# Design review: a helical minibinder for an SMI1/KNR4 family protein

The target is an SMI1/KNR4 family protein from the Bacillus subtilis group.

Target sequence: MNQKLEIQLKRISKNKNFRLNKGASTTVINHFEKKCKEIIPEEYKIFFSYINGGDMDGIEIACIHDPTESYQKETLYLEPLERSDFLAITDKRGLFIFGVETYGDLYVLEMKTGVIFWWDHEEDCLRKKWKSLNDFLKEKLDEIEEDTVELFF

The binder has 63 residues and presents two helices joined by a loop.

Starting sequence: GLEELKAELEAAYDRLSGIKSELIRYVIEGRNDGATKQVYADLYEQAEYIKELEREIAAAERQ

This is the structural model for those sequences.
Amino acid sequence: MNQKLEIQLKRISKNKNFRLNKGASTTVINHFEKKCKEIIPEEYKIFFSYINGGDMDGIEIACIHDPTESYQKETLYLEPLERSDFLAITDKRGLFIFGVETYGDLYVLEMKTGVIFWWDHEEDCLRKKWKSLNDFLKEKLDEIEEDTVELFF
Amino acid sequence: GLEELKAELEAAYDRLSGIKSELIRYVIEGRNDGATKQVYADLYEQAEYIKELEREIAAAERQ
């Protein structure tokens, strides 16, 4: 397992307020790759094998659909963002919706690179990128822990 | 009481999840109309409500 990602997964498992799904099986992950004709970067495969999405302090992380189960109306699924009239994401880059932050901005995954972009819905622009899932998780968990400390001071 | 607040928080998160799912559908469809703007407003309101509940729960747990 990637040692940096393992650190973030441990931090996530210690937070009892997160509402995270159990990991996806290898069969479910492989089915997704065939369906979307994309190869999931190794770091993301490891993540989904431990945590198949859910809610991380108001950040909804997409899950990989298990083909033996019905789609649930209220579940965020990892889906391609193939077309948009929004200027910042009109390129066809193999982008997927990886998450939705608390107020409706998107975290958009470029599958070929593993890069996550923050899409600002109010300005229709990309504001920031994380080079890896580890960088994304570390920053979000740092922010969550900072906000918790401020509540008690 | 505290258990009632925690149950309400759970329900509030379920509602938040539903609003996010609706938002994603509109975004995928490329919509930026009044209905889409209402979904963003609903999401903001629900997110703020959850923050309020979390503060109330934290205060109740300190007593």

The target's site includes nonpolar Leu76, Phe86, Ile97, Val100 and Leu106, a loop bearing Tyr103, and charged Arg19, Asp57 and Glu60. All structures and binding outcomes here are computed, and none has been measured. Each variant is made from and compared with the baseline, the best design so far.

## Contacts along both helices

The first variant combines p.Tyr13Arg and p.Leu43Ile. Binder Tyr13 grazes target Arg19, Asp55 and Gly58, while Leu43 rests against target Tyr103. When you put both into the binder, predicted affinity rises, and this becomes the baseline. Arg13 finds no lasting partner, Ile43 adds target Gly104, and binder Lys20 gains a hydrogen bond to the target's Glu101 backbone. The helices may sit better, though neither replacement can be credited alone.

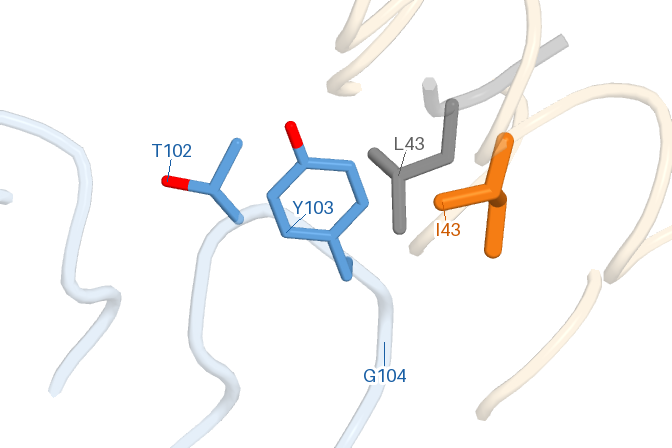
The p.Leu43Ile site, with the old side chain gray, the new one orange, and target Thr102, Tyr103 and Gly104 blue. Dashes in these pictures mark polar contacts in a single prediction; the text counts only contacts that most of the models share.

Binder Val27 lightly touches target Leu81, Arg83, Phe86 and Leu106, and Lys51 hydrogen-bonds to target Tyr103. The binder is modified through p.Val27Pro and p.Lys51Ala, and its predicted affinity falls sharply. No reliable bound arrangement emerges. Proline lacks a backbone amide hydrogen and probably disrupts the first helix, although losing the lysine may contribute.

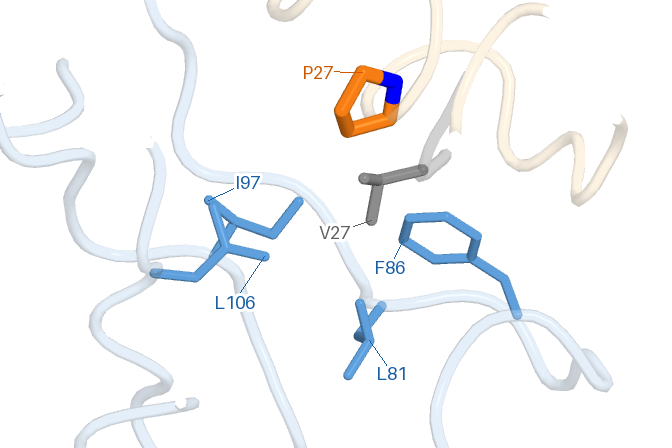
Replacement p.Val27Pro with target Leu81, Phe86, Ile97 and Leu106.

Binder Ser17 brushes target Glu60 and Glu74. For p.Ser17Asp, the model expects binding to fall. Asp17 forms a salt bridge with target Arg19 but also sits near target Asp55 and Glu60, so repulsion probably outweighs the new attraction.

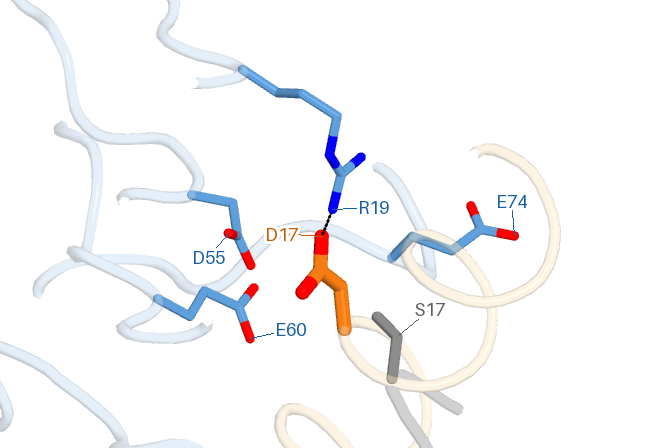
Replacement p.Ser17Asp with target Arg19, Asp55, Glu60 and Glu74.

## The connecting loop and its flanks

Replacements p.Glu29Arg and p.Arg31Lys alter marginal contacts, those of binder Glu29 with target Arg83 and binder Arg31 with target Asp85 and Phe86. Relative to the baseline, predicted binding deteriorates. Neither new side chain holds a contact, and binder Gly30 and Asn32 let go of target Asp85. The loop may shift, but the contacts offer no firm explanation.

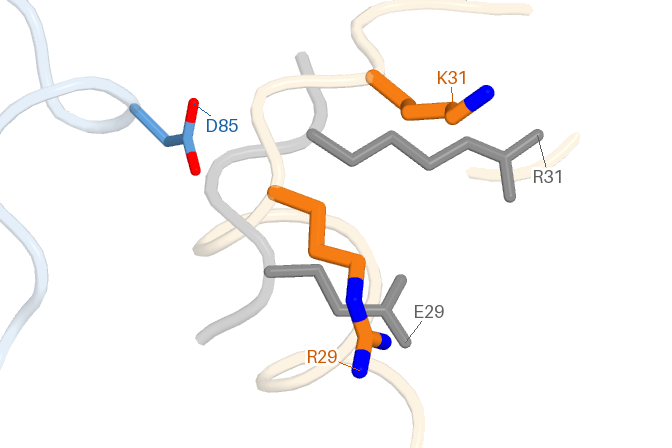
Replacements p.Arg31Lys and p.Glu29Arg with target Asp85.

Binder Tyr40 lies against target Gly104 and His121. According to the structural model, p.Tyr40Gln leaves binding about the same, and the baseline keeps tyrosine. Gln40 retains target His121, which binder Leu23 now also reaches, suggesting that the aromatic ring is dispensable.

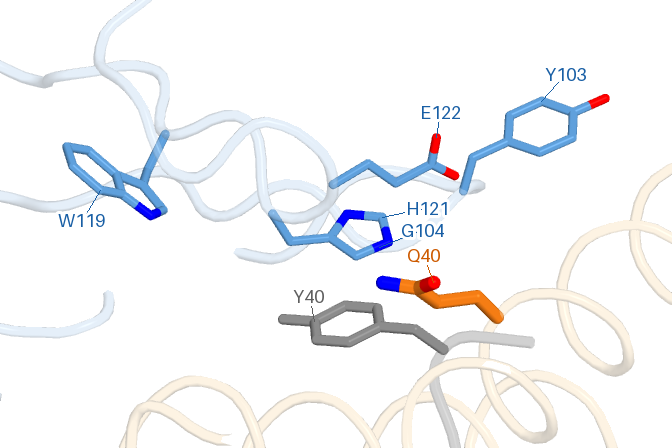
Replacement p.Tyr40Gln with target Gly104, Trp119 and His121.

Replacement p.Val27Ala shortens the binder valine that skims the target's Phe86 and Leu106 patch. When you put it into the binder, predicted affinity falls. Ala27 settles against target Phe86, while binder Asn32 loses target Asp85 and Phe86. A lone methyl group probably fills this nonpolar space less well.

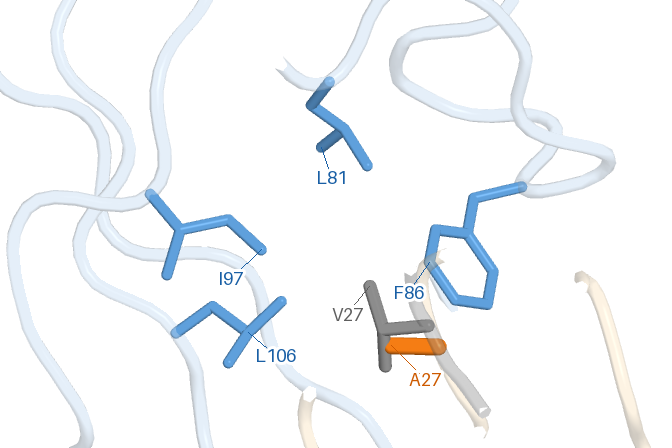
Replacement p.Val27Ala with target Leu81, Phe86, Ile97 and Leu106.

Binder Glu29 just reaches target Arg83, and Tyr40 covers target Gly104 and His121. Modified through p.Glu29Gln and p.Tyr40Leu, the binder loses predicted affinity. Gln29 remains marginal, Leu40 keeps only target His121, and binder Ile28 loses target Ile97. Both variants that remove Glu29 fare worse, so its charge may matter, but neither tests it alone.

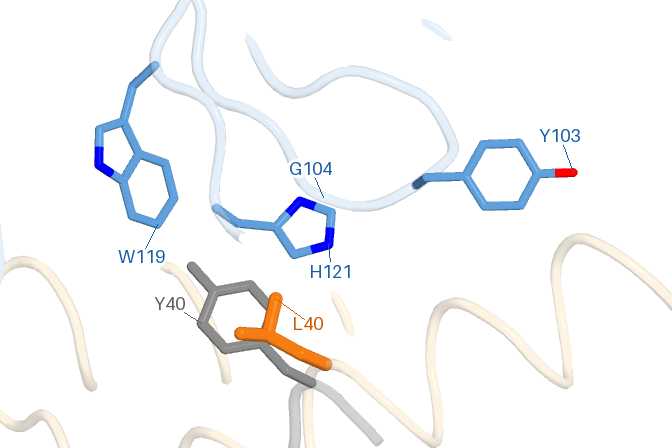
Replacement p.Tyr40Leu with target Tyr103, Gly104, Trp119 and His121.

## Around target Tyr103

Binder Tyr44 leans on target Tyr103. For p.Tyr44Lys, the model expects binding to hold roughly steady, and the baseline stays. Lys44 meets the same ring, so its hydrocarbon stem can apparently stand in for tyrosine.

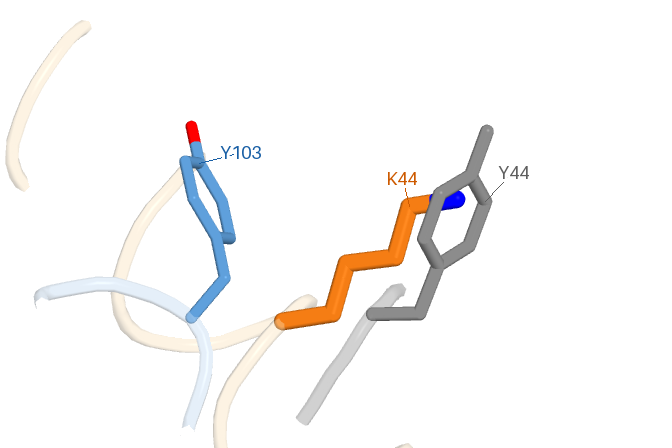
Replacement p.Tyr44Lys with target Tyr103.

The next variant pairs p.Gly30Glu with p.Tyr44Arg. Binder Gly30 shares a backbone hydrogen bond with target Asp85, and Tyr44 contacts target Tyr103. Relative to the baseline, predicted binding is essentially unchanged, and neither replacement is kept. Glu30 has no stable contact, while Arg44 retains target Tyr103 and forms a salt bridge with target Glu122. Gain and loss may cancel, or both may matter little.

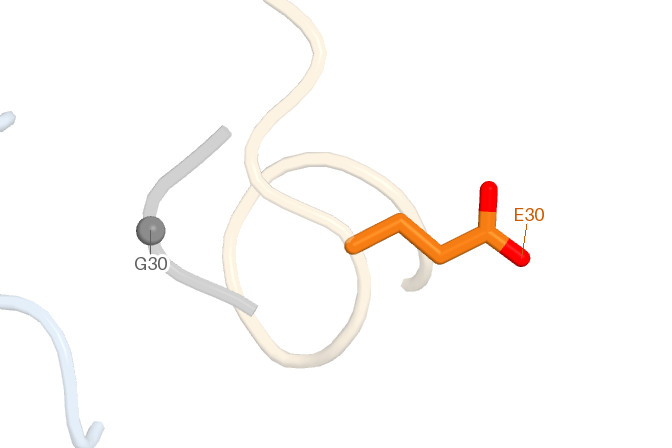
Replacement p.Gly30Glu, with the old binder laid onto the new pose and no target residue near enough to draw.

Binder Glu48 both lies against target Tyr103 and hydrogen-bonds to it. According to the structural model, p.Glu48Ser decreases binding. Ser48 hardly reaches the tyrosine, and binder Lys51 loses its own hydrogen bond there. Serine is probably too short to sustain this polar network.

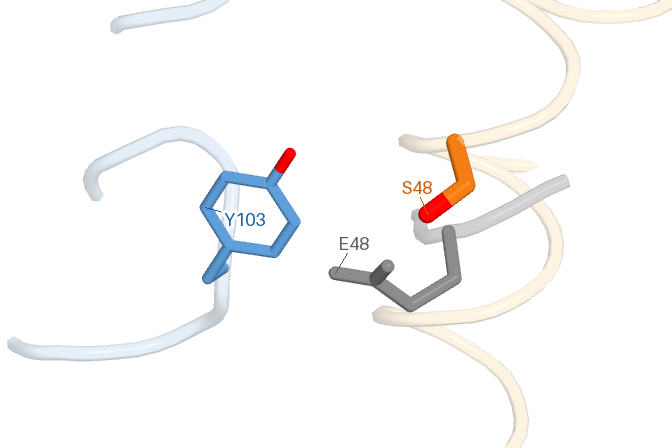
Replacement p.Glu48Ser with target Tyr103.

Binder Ser17 sits at the fringe of target Glu60 and Glu74, while Ile43 fits against target Tyr103 and Gly104. When you put p.Ser17Arg and p.Ile43Tyr into the binder, predicted affinity drops steeply. The complex cannot be modelled with confidence. Either larger side chain could crowd the interface, but there are no contacts to settle the cause.

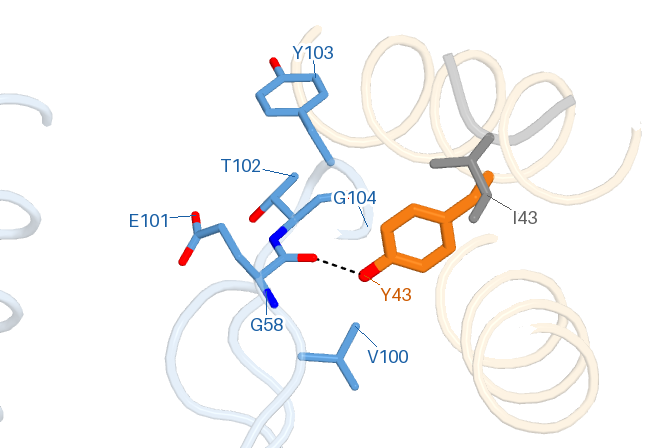
Replacement p.Ile43Tyr with target Gly58 and Val100 through Gly104.

## The middle of the first helix

Binder Ser21 contacts target Glu74, and binder Ala58 contacts target Leu151. The binder is modified through p.Ser21Asp and p.Ala58Ser, and its predicted affinity falls greatly. Asp21 only grazes target Glu74 and Thr75, and Ser58 has no steady partner. Placing an acid beside an acid and losing a nonpolar contact are both plausible costs.

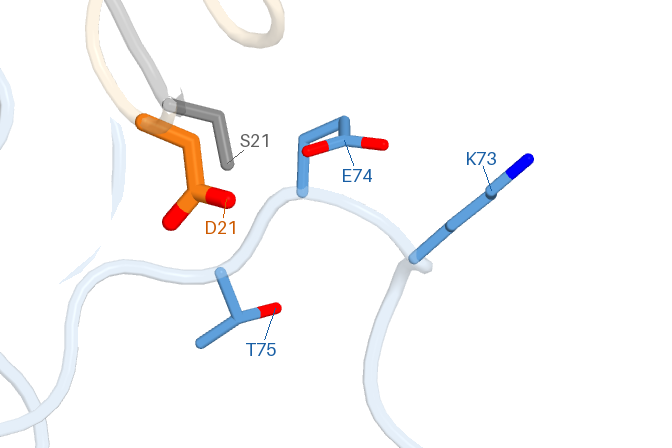
Replacement p.Ser21Asp with target Lys73, Glu74 and Thr75.

Binder Lys20 hydrogen-bonds to the target backbone at Gly58 and Glu101, pairs with target Glu60, and lies along target Val100 and Thr102. For p.Lys20Leu, the model expects binding to fall sharply. Leu20 retains only target Val100. The likely loss is lysine's ammonium group, which donates hydrogen bonds that leucine cannot.

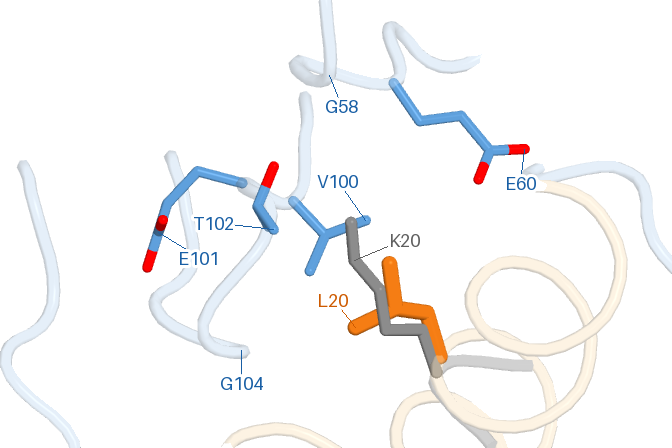
Replacement p.Lys20Leu with target Gly58, Glu60, Val100 and Glu101.

Replacement p.Ile24Val trims a binder side chain that touches target Leu76, Ile97 and Val100. Relative to the baseline, predicted binding improves, and this variant takes its place. Val24 keeps target Leu76 and Ile97, and binder Val27 now presses on target Leu106, although the loop loses contacts with target Asp85 and Phe86. The smaller residue may let the helix settle more snugly.

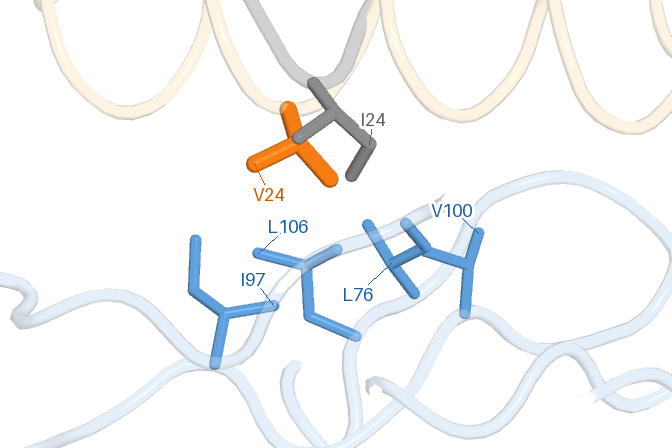
Replacement p.Ile24Val with target Leu76, Ile97, Val100 and Leu106.

In this baseline, binder Lys20 still bonds to the target's Gly58 and Glu101 backbone and rests on its Val100 and Thr102. According to the structural model, p.Lys20Val greatly decreases binding. No dependable pose results. As with leucine, the missing reach and polar tip are the probable cause.

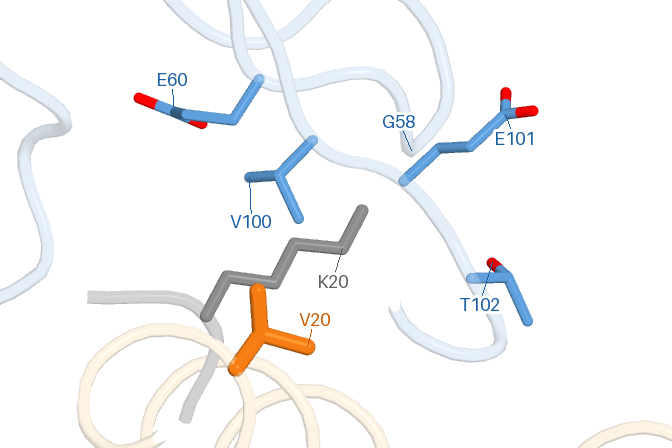
Replacement p.Lys20Val with target Gly58, Glu60, Val100 and Glu101.

Binder Gly18 brushes target Glu74. Binder Val27 now nestles among target Phe86, Leu106 and Trp119, with a backbone hydrogen bond to target Arg83. When you put p.Gly18Asp and p.Val27Glu into the binder, predicted affinity falls steeply. The binder's placement becomes uncertain. Burying a charge in a nonpolar patch is probably costly, and Asp18 may also repel target Glu74.

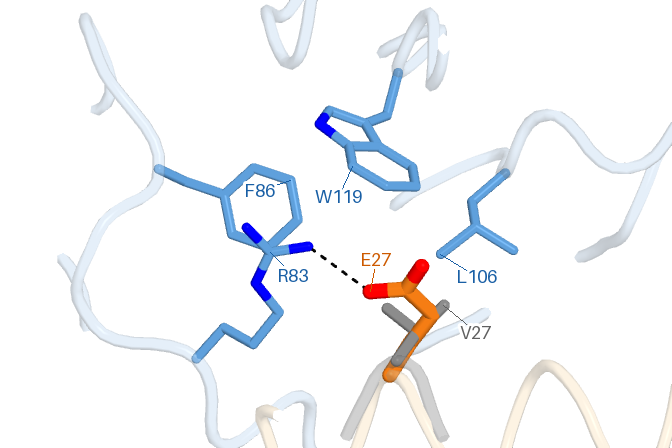
Replacement p.Val27Glu with target Arg83, Phe86, Leu106 and Trp119.

## The second helix and the charged edge

Binder Tyr40 meets target Gly104 and His121, and Ile43 meets target Tyr103. Modified through p.Tyr40Lys and p.Ile43Asn, the binder has far lower predicted affinity. Lys40 keeps target His121, and Asn43 hydrogen-bonds to the target backbone at Thr102 and Tyr103, but binder Lys20 loses its bond to target Glu101. The new bonds may not repay the cost of stripping water from asparagine, though Lys40 could share responsibility.

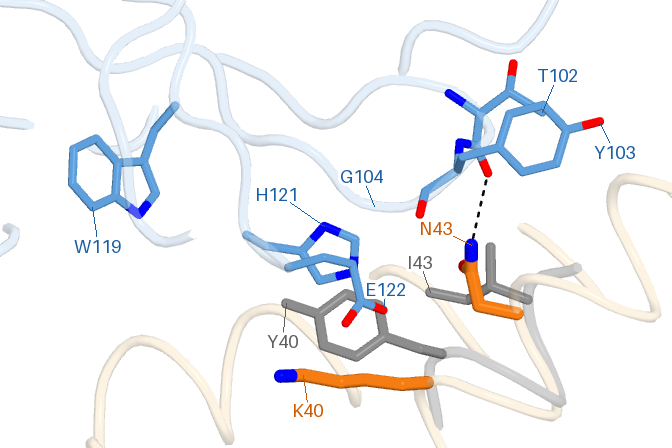
Replacements p.Tyr40Lys and p.Ile43Asn with target Thr102, Tyr103, Gly104 and His121.

Binder Asp14 forms a salt bridge with target Arg19, while binder Glu54 has no consistent contact. For p.Asp14Ser with p.Glu54Lys, the model expects binding to rise, and both enter the baseline. Ser14 only skims target Arg19 and Glu74. Lys54 rests on target Leu151, and both it and binder Arg13 form salt bridges with target Asp57. Better charge matching there probably helps, although the replacements are not tested separately.

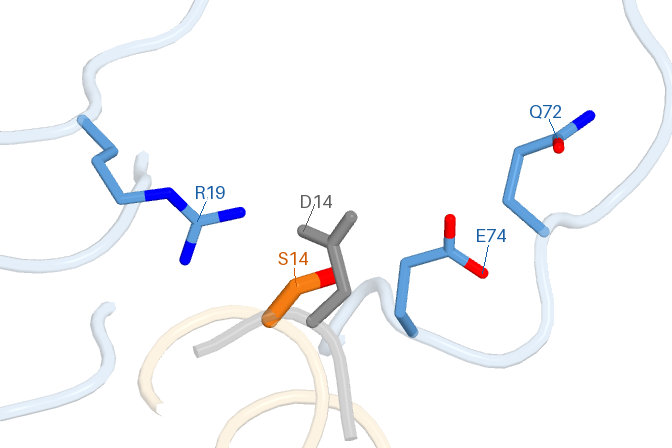
Replacement p.Asp14Ser with target Arg19, Gln72 and Glu74.

## The whole interface

The best design carries p.Tyr13Arg, p.Asp14Ser, p.Ile24Val, p.Leu43Ile and p.Glu54Lys, and is predicted to bind far better than the start, with a confidently modelled interface.

Final sequence: GLEELKAELEAARSRLSGIKSELVRYVIEGRNDGATKQVYADIYEQAEYIKELKREIAAAERQ

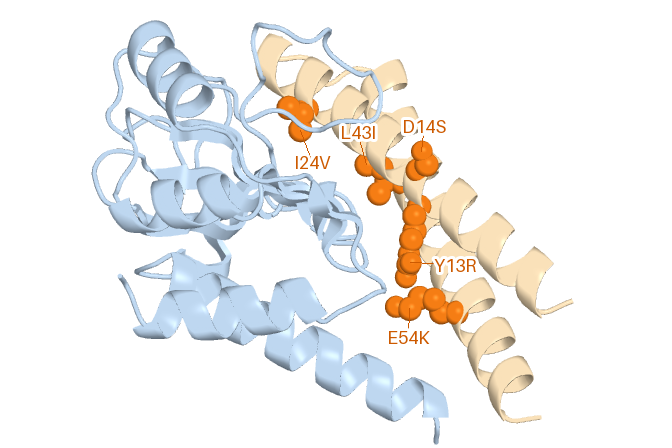
The final complex, with the target pale blue, the binder pale orange, and side chains that differ from the start as orange spheres.

On the binder's first helix, the predictions favor lysine at 20 to reach the target backbone, and valine at 24 and 27 against the nonpolar patch. On the second, they favor surrounding target Tyr103 with nonpolar Ile43, hydrogen-bonding Glu48 and a long or aromatic side chain at 44, while position 40 accepts tyrosine or glutamine. The preferred design also faces target Asp57 with positive residues at 13 and 54, and lays binder Ala58 and Arg62 against target Phe152.

The predictions disfavor nonpolar replacements at binder position 20, aspartate at 17, and shorter side chains at 27 or 48. On the less direct evidence of paired replacements, they also argue against proline or glutamate at 27, acids at 18 or 21 near target Glu74, bulky or polar residues at 43, and removing binder Glu29.